# A minibinder and its mutants against a GntR family regulator

The target was a GntR family transcriptional regulator from Bacteroidales, and the binder a helical miniprotein of 89 residues. All structures and binding outcomes described here were computed predictions, and none was measured in an experiment.

Target sequence: MEFKTERPIYRQIADYCFARILAGEWPPGSRIPSVRELAVMMTVNTHTVLKAFEFLQSHGIIAPRRGMGFYLTDDAPQRIAATRREDFFSSTVPALAEEMRLLGITPDQLLEALAATTATVHN

Starting binder sequence: PSAAELRQQMSDILAELSEQLEDNPPLSLEEIEALVEEHAEKIREVGEAFVEASPNPVAGRKVFNQYLEYANAAYRLYAAEAKEAEENQ

Backbone model:
């Protein structure tokens, strides 16, 4: 029985890459760390990084350059946003809805809390 | 050898495949296919022994097939560069 959303390790590696890209640490058009470099950096098996990179490539976020490794595509930020939006509605929202059901939280109560959270961002 | 040792051997084969694919650019599509198939064959040999050593052969076969899928992922990842090079000839 799962009490939290379980996320495959290769998807967590992809999330790490998304964060580096969106933070500007890996600019569009730049080379990203190799499969081996990332496996060492994150202390994970090489084959898990291979799967993460294949996922990124299949979504058009990275592309190979002959003899130069893997590089970010020009539209990587837009493709990351699309991937995260898909994941939000297919995974995050169902997990949230289940927790709301267990705690007796209504959608209206959630909307009030979200509005309050946005309103407290000042000064 | 134990199931745990055999699983580690499959991991090591994939790590070696990844290193050879990474350290020898640029590779032709034919060379990538040969490297991947060579390592996949080693995985099959170890994987059959791994399933035999596994307490639950059904679960063991799922794990073994996962290692073959990782080899296929390596092929797809590195073959894209070789396909791009052929398109630019």
């Amino acid at each position: 029985m799962e009490f939290k959303t379980e996320r495959p390790i290769y998807r967590q590696i992809a999330d790490y890459c998304f964060a580096r890209i969106l933070a500007g640490e890996w600019p569009p058009g730049s080379r990203i760390p190799s499969v081996r470099e990332l496996a060492v950096m994150m202390t994970v098996n090489t084959h898990t990084v291979l799967k993460a990179f294949e996922f990124l490539q299949s979504h058009g976020i990275i592309a190979p350059r002959r003899g130069m490794g893997f590089y970010l595509t020009d539209d990587a930020p837009q493709r990351i946003a699309a991937t995260r939006r898909e994941d939000f509605f297919s995974s995050t929202v169902p997990a949230l809805a289940e927790e709301m059901r267990l705690l007796g939280i209504t959608p209206d109560q959630l909307l009030e809390a979200l509005a309050a959270t946005t309103a407290t961002v000042h000064n | 050898p134990s199931a745990a040792e055999l699983r580690q051997q499959m991991s090591d084969i994939l790590a070696e495949l990844s290193e050879q694919l990474e350290d020898n650019p640029p590779l032709s599509l034919e060379e990538i296919e040969a490297l991947v198939e060579e390592h996949a064959e080693k995985i099959r040999e170890v994987g059959e022994a791994f399933v035999e050593a596994s307490p639950n052969p059904v679960a063991g076969r799922k794990v073994f097939n996962q290692y073959l899928e990782y080899a296929n992922a390596a092929y797809r990842l590195y073959a894209a560069e070789a396909k791009e090079a052929e398109e630019n000839q």

The starting design rested on the target through helices 1 and 3 and a loop. In binder helix 1, Leu14 lay against target His47, Ser18 met target Leu50, and Glu19 formed a salt bridge with target Arg36. The binder's loop residues Pro25 and Pro26 touched target Gly67 and Arg66, respectively.

In binder helix 3, Tyr67 and Tyr70 leaned on target His47, Ala74 on target Leu50, and Ala73 on target Glu54, which also paired with binder Arg76. Binder Leu77 sat among target Phe53, Gln57 and Phe70, sharing the last with binder Tyr78. Near the end of the helix, Glu81 and Ala85 met the target around Arg66.

Each mutant was made from the baseline, meaning the best design up to that point, and compared with it. Substitutions always refer to the binder.

## p.Tyr78Ile

Introduced into this binder, p.Tyr78Ile was a setback for predicted binding. The tyrosine in helix 3 had rested against target Phe70, and with isoleucine the binder could not be placed reliably. A shorter, branched side chain probably could not reproduce the contact between aromatic rings.

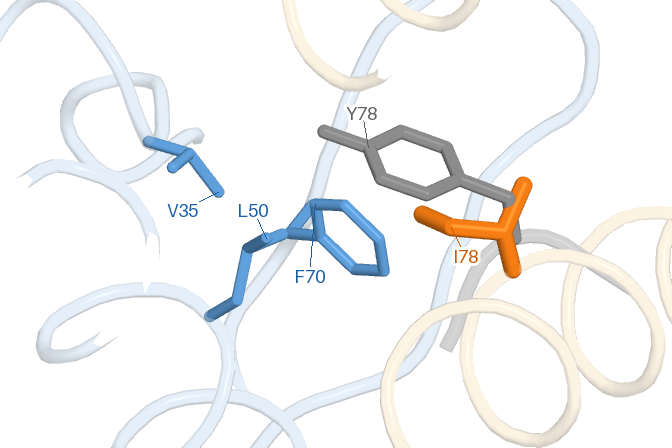
p.Tyr78Ile laid onto the baseline pose near target Val35, Leu50 and Phe70, with the old side chain gray, the new one orange and target residues blue. Each close-up shows one of several predicted models, with close polar atoms joined by dashes; some don't hold up in repeat predictions, and the text doesn't count them.

## p.Ser18Val

With p.Ser18Val, the binder was expected to bind the target better. Serine in helix 1 had contacted only target Leu50, whereas valine also reached target Val35 and Thr46. Exchanging a hydroxyl for a branched hydrocarbon plausibly suited this largely nonpolar patch, covering more of it without burying a polar group. This mutant became the baseline.

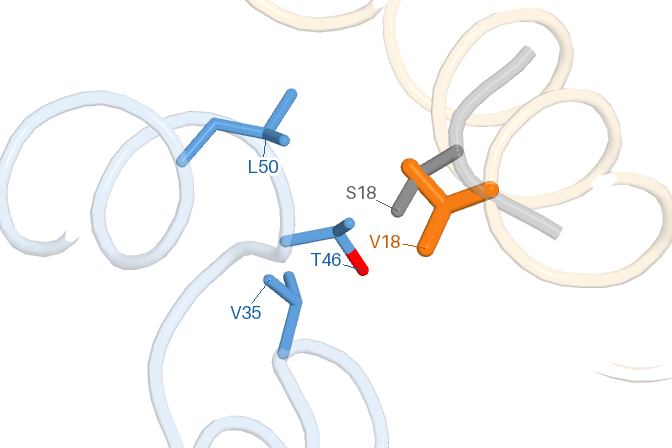
p.Ser18Val with target Val35, Thr46 and Leu50.

## p.Leu77Met

The complex with the p.Leu77Met mutant was modelled as far less tight than the baseline. Leucine in helix 3 had fitted against target Phe53, Gln57 and Phe70, and no dependable arrangement emerged with methionine. Both are hydrophobic, so the site seemed to depend on leucine's compact, branched shape.

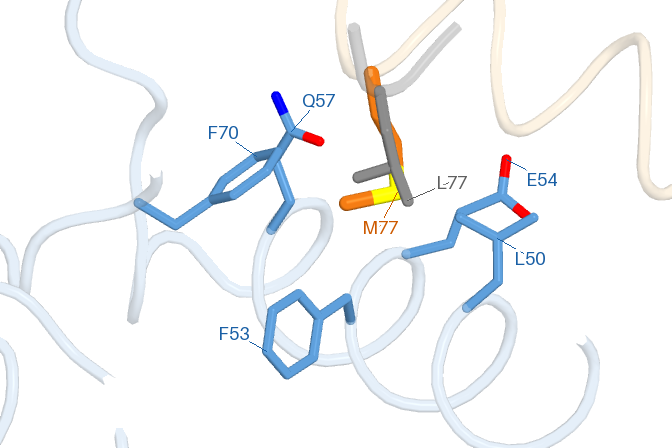
p.Leu77Met with target Leu50, Phe53, Glu54, Gln57 and Phe70.

## p.Tyr78Gln

The prediction flagged p.Tyr78Gln as probably much looser than the baseline. The ring that had met target Phe70 was gone, and the binder's position became uncertain. Neither a polar amide nor the earlier isoleucine had stood in for tyrosine, which suggested a need for a broad aromatic surface.

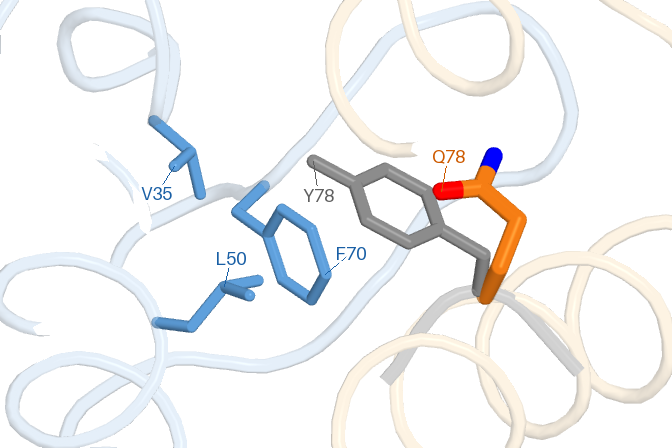
p.Tyr78Gln laid onto the baseline pose, with target Val35, Leu50 and Phe70.

## p.Glu22Asp

The computed affinity of p.Glu22Asp came out far behind the baseline. In the baseline, Glu22 of helix 1 had hydrogen-bonded to target Ser34 and to the backbone of target Val35 and Arg36. The mutant had no trustworthy placement. Aspartate kept the charge but was shorter by a methylene, perhaps too short to reach those groups.

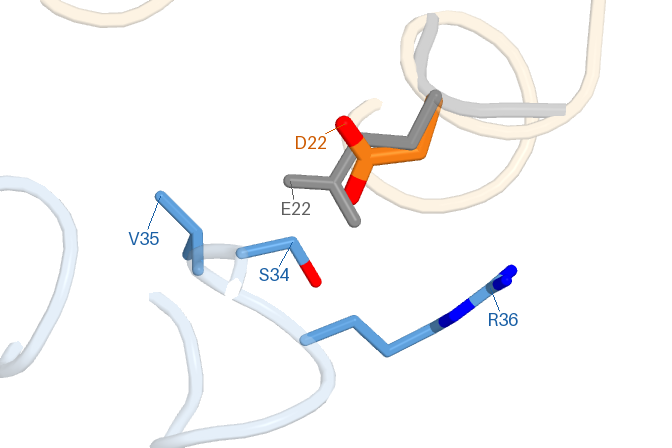
p.Glu22Asp laid onto the baseline pose, with target Ser34, Val35 and Arg36.

## p.Tyr67Glu

Here p.Tyr67Glu kept predicted binding steady. In the baseline this helix 3 tyrosine only grazed target His47, and glutamate did the same, so the position appeared peripheral. Binder Glu22 gained a salt bridge to target Arg36 without evident benefit, and the substitution was not carried forward.

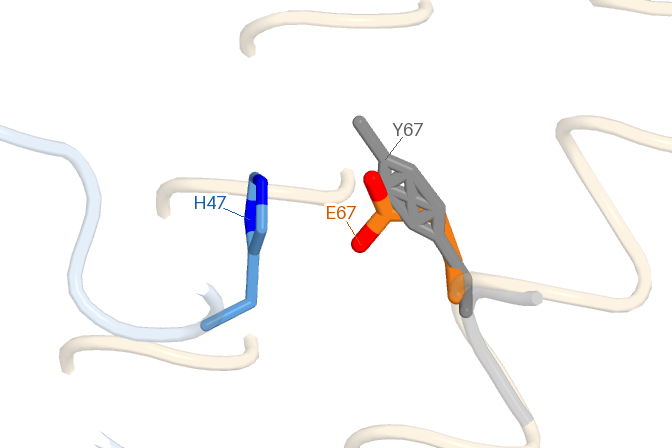
p.Tyr67Glu with target His47.

## p.Glu22Asn

Introducing p.Glu22Asn was a large setback for predicted binding. Without the glutamate that had bonded to target Ser34 and the adjoining backbone, the binder found no convincing position. Asparagine was both shorter and uncharged. Since aspartate had also fared badly, lost reach was a likely common cause.

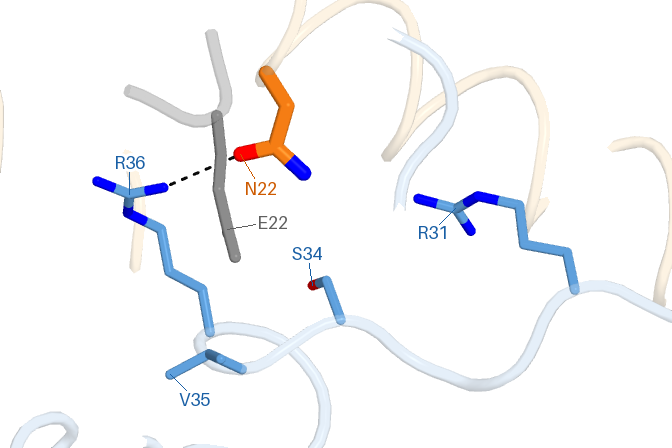
p.Glu22Asn with target Arg31, Ser34, Val35 and Arg36.

## p.Ala73Glu

Once p.Ala73Glu was made, the binder was expected to bind far worse. The helix 3 alanine had only brushed target Glu54, and the mutant complex could not be modelled with confidence. Repulsion between the new carboxylate and that of target Glu54 was a reasonable explanation.

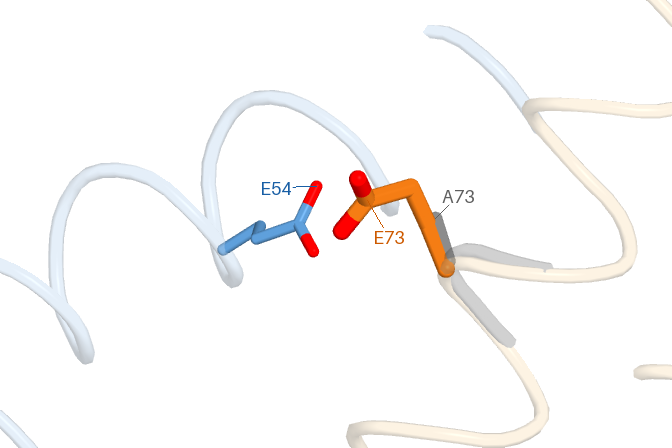
p.Ala73Glu laid onto the baseline pose, with target Glu54.

## p.Ser11Gln

The p.Ser11Gln mutant was predicted to hold the target far less tightly than the baseline. Serine in helix 1 had made only glancing contact with target Asn45 and His47, yet glutamine left the binding mode unresolved. The longer, neutral side chain may have added bulk without a compensating interaction, though the contacts did not establish this.

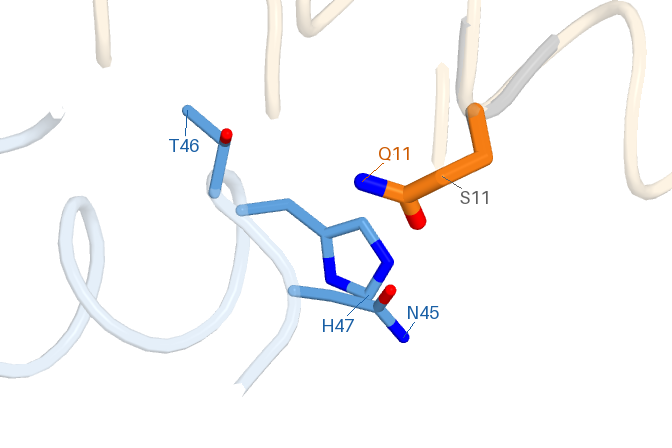
p.Ser11Gln laid onto the baseline pose, with target Asn45, Thr46 and His47.

## p.Asp23Ala

Modelling marked p.Asp23Ala as probably far looser than the baseline. The helix 1 aspartate had formed a salt bridge with target Arg36, which alanine could not supply, and no reliable complex emerged. The charge pair may have helped to locate this end of the helix.

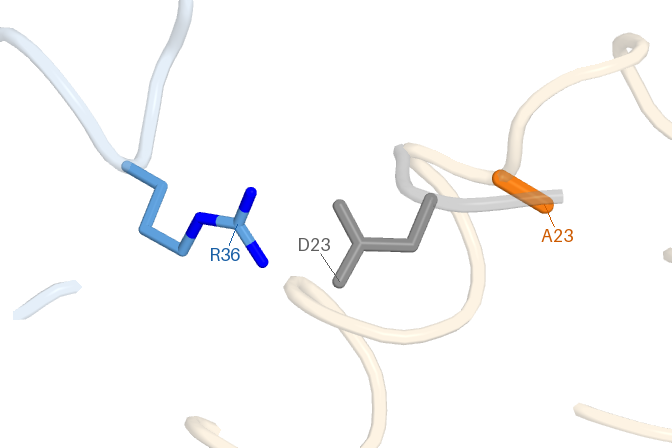
p.Asp23Ala laid onto the baseline pose, with target Arg36.

## p.Ser28Ala + p.Tyr70Phe

Set against the baseline, the predicted affinity of p.Ser28Ala + p.Tyr70Phe fell far behind. Binder Ser28, in the loop, had lightly touched target Arg66, while binder Tyr70 had rested on target His47. Each substitution removed a hydroxyl, but the mutant's placement was too uncertain to show which loss mattered.

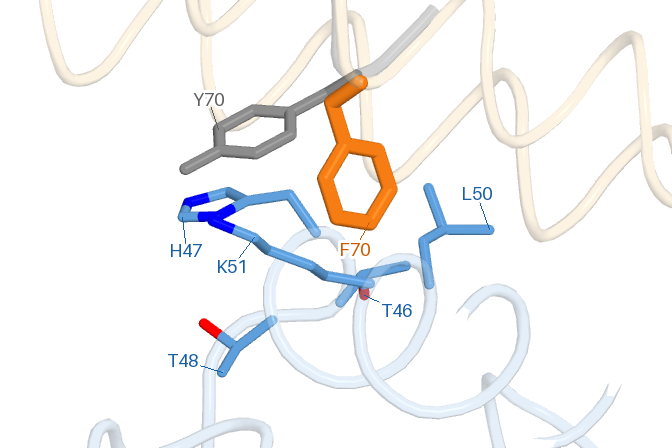
p.Tyr70Phe laid onto the baseline pose, with target Thr46, His47, Thr48, Leu50 and Lys51.

## p.Ser11Glu

Here p.Ser11Glu raised predicted binding greatly. Where serine had scarcely reached the target, glutamate lay against target Asn45 and hydrogen-bonded to the backbone of target Thr46 and His47, as well as to the His47 side chain. Binder Leu14 also gained contact with target Leu50.

Backbone NH groups at the start of a helix lack partners within it and readily bond to a carboxylate. Such capping of the target helix could explain why glutamate helped where the similarly sized but neutral glutamine had hurt. The mutant became the baseline, carrying Glu11 and Val18.

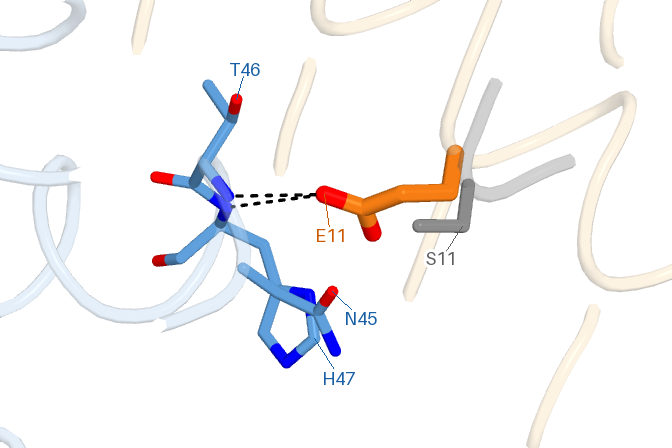
p.Ser11Glu with target Asn45, Thr46 and His47.

## p.Tyr70Phe + p.Glu81Asp

Introduced together, p.Tyr70Phe + p.Glu81Asp were neutral for predicted binding. The new phenylalanine kept contact with target His47 and added target Lys51. Aspartate preserved the hydrogen bond to the backbone of target Arg66, while trading contact with target Arg65 for Pro64. Nearby, binder Leu77 gained target Leu50 and Glu54, and binder Pro26 replaced Pro25 against target Gly67. The tyrosine hydroxyl seemed dispensable in this setting, but neither substitution was retained.

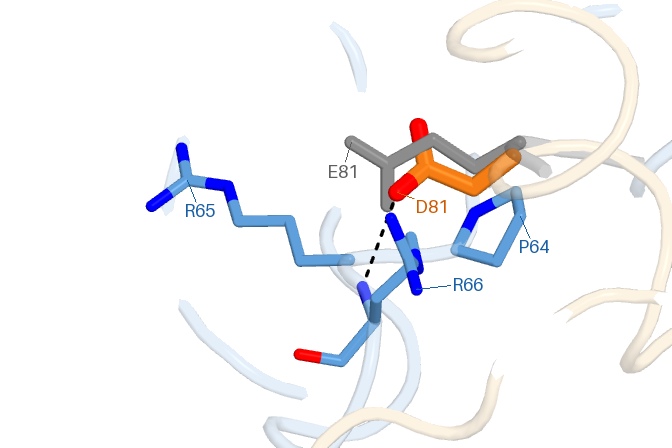
p.Glu81Asp with target Pro64, Arg65 and Arg66.

## p.Ala73Ile + p.Glu81Ala

With p.Ala73Ile + p.Glu81Ala, the binder was expected to bind better. Isoleucine settled against target Leu50 and Glu54, where alanine had hardly made contact. At binder position 81, alanine gave up the hydrogen bond to the target backbone but lay against target Pro64, Arg65 and Arg66. Added nonpolar packing at position 73 was a plausible source of the gain, although neither change was tested alone. Both passed into the new baseline.

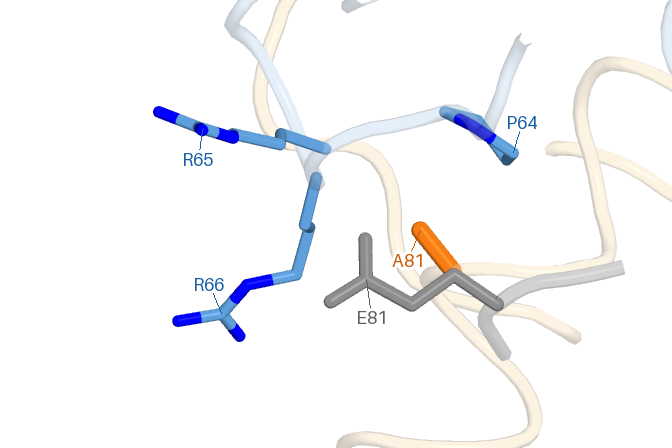
p.Glu81Ala with target Pro64, Arg65 and Arg66.

## p.Leu14Lys + p.Tyr70Met

The complex with p.Leu14Lys + p.Tyr70Met was computed to be far less tight than the baseline. Lysine exchanged leucine's packing against target His47 and Leu50 for a hydrogen bond to target Asn45. Methionine kept tyrosine's contact with target His47 but met Leu50 instead of Lys51. Binder Glu11 also lost its contact with target Asn45 and its bonds to the target backbone. The lysine may have disturbed the neighboring helix cap, but its effect could not be separated from methionine's.

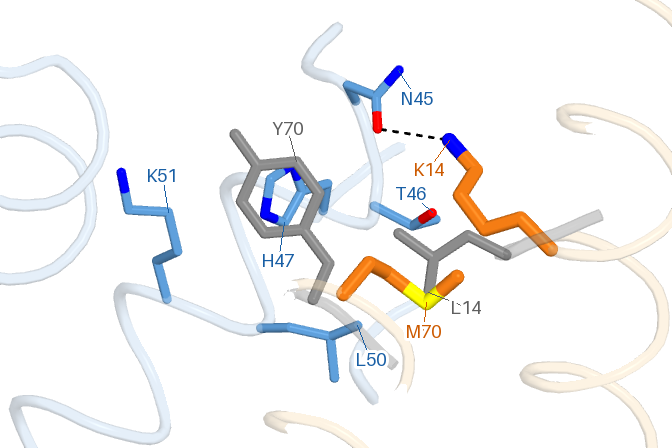
p.Leu14Lys + p.Tyr70Met with target Asn45, Thr46, His47, Leu50 and Lys51.

## p.Glu52Ala + p.Ala81Gly

In predicted binding, p.Glu52Ala + p.Ala81Gly was probably indistinguishable from the baseline. Position 52, in binder helix 2, had no persistent target contact before or after. Glycine at position 81 only skimmed target Pro64 and Arg66, suggesting that alanine's closer packing contributed little. The baseline was unchanged.

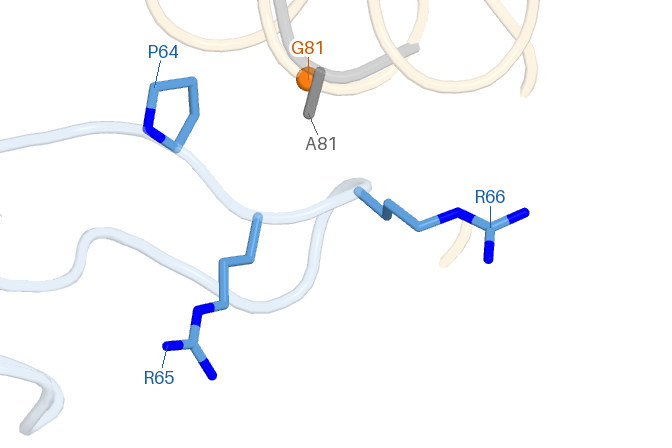
p.Ala81Gly with target Pro64, Arg65 and Arg66.

## p.Glu19Asp + p.Ala74Met

The modelled affinity of p.Glu19Asp + p.Ala74Met came out behind the baseline. Aspartate formed a salt bridge with target Arg36, against which glutamate had by then simply rested, and binder Val18 and Glu22 gained contacts with that arginine. Methionine, like alanine, touched target Leu50. However, binder Leu14 and Val18 both lost target Leu50, and Leu14 also lost target His47. The larger residue may have crowded helix 1 off this patch, although either substitution could have been responsible.

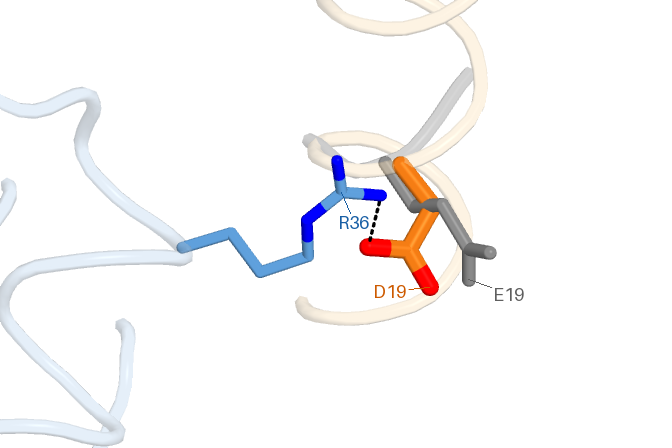
p.Glu19Asp with target Arg36.

## p.Ala85Val

Here p.Ala85Val left computed binding about level. Both side chains, near the end of helix 3, made only marginal contact with target Arg66, so the extra methyl groups apparently found little to cover. Alanine was kept.

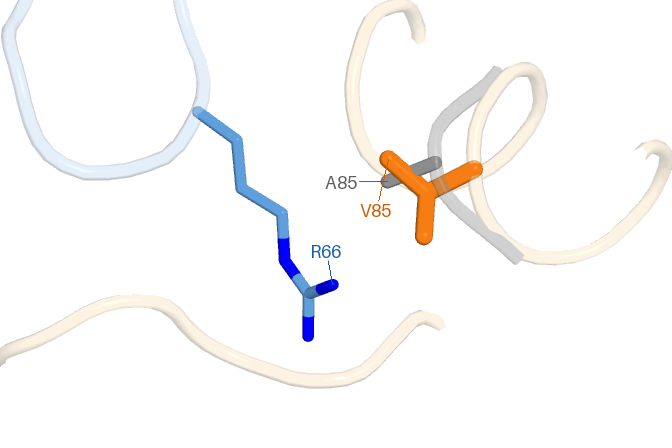
p.Ala85Val with target Arg66.

## p.Glu11Gln + p.Glu22Tyr

Introduced into the baseline, p.Glu11Gln + p.Glu22Tyr was a setback for predicted binding. Glutamine lost the capping hydrogen bonds and merely brushed target Asn45 and His47. Tyrosine bonded to target Arg31 and lay against target Ser34 and Gly69, replacing glutamate's bonds to Ser34 and the Val35 backbone. Both changes removed a carboxylate from the target backbone, a likely cost that could not be apportioned between them.

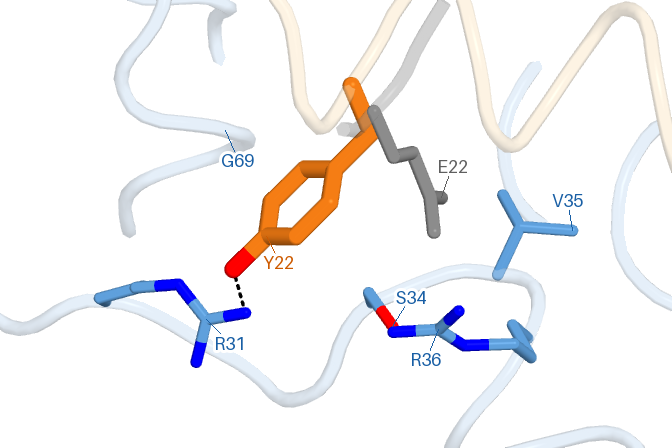
p.Glu22Tyr with target Arg31, Ser34, Val35, Arg36 and Gly69.

## p.Ser11Glu + p.Ser18Val + p.Ala73Ile + p.Glu81Ala

The best design overall combined these four substitutions. It was predicted to bind far better than the starting design, and its interface was modelled with confidence.

Final binder sequence: PSAAELRQQMEDILAELVEQLEDNPPLSLEEIEALVEEHAEKIREVGEAFVEASPNPVAGRKVFNQYLEYANIAYRLYAAAAKEAEENQ

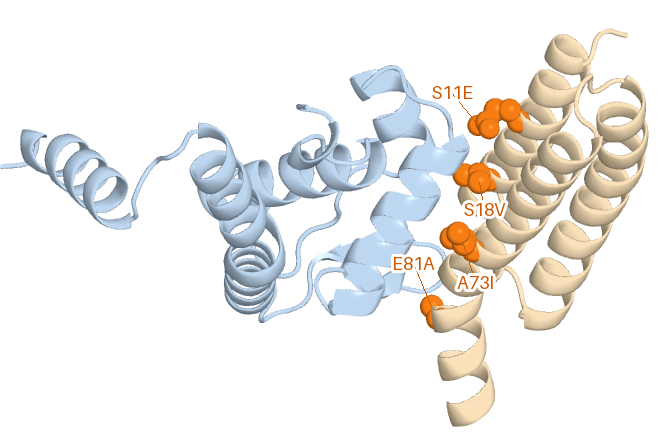
The whole final complex, with the target pale blue, the binder pale orange and the side chains that differ from the start as orange spheres.

## What the target asked of a binder

The predictions favored a nonpolar center bordered by precisely placed acids. On binder helix 1, these were Glu11 at the backbone of target Thr46 and His47, Glu22 at target Ser34 and Val35, and Asp23 beside target Arg36. Charge appeared decisive at position 11, and length at position 22.

Around target Leu50, the favored binder residues were Leu14, Val18, Ile73 and a small Ala74, although the evidence for Leu14, Ile73 and Ala74 came from paired substitutions. Target Phe70 was best met by a branched Leu77 and an aromatic Tyr78. The best design also kept a ring at position 70 against target His47, and Arg76 paired with target Glu54. Binder positions 52, 67, 81 and 85 tolerated the changes tried.

The predictions disfavored glutamine at binder position 11, a shorter residue at 22, loss of the acid at 23, an acid at 73 facing target Glu54, and the replacements tried at 77 and 78. New polar contacts did not make up for disturbing the helix cap or the packing around target Leu50.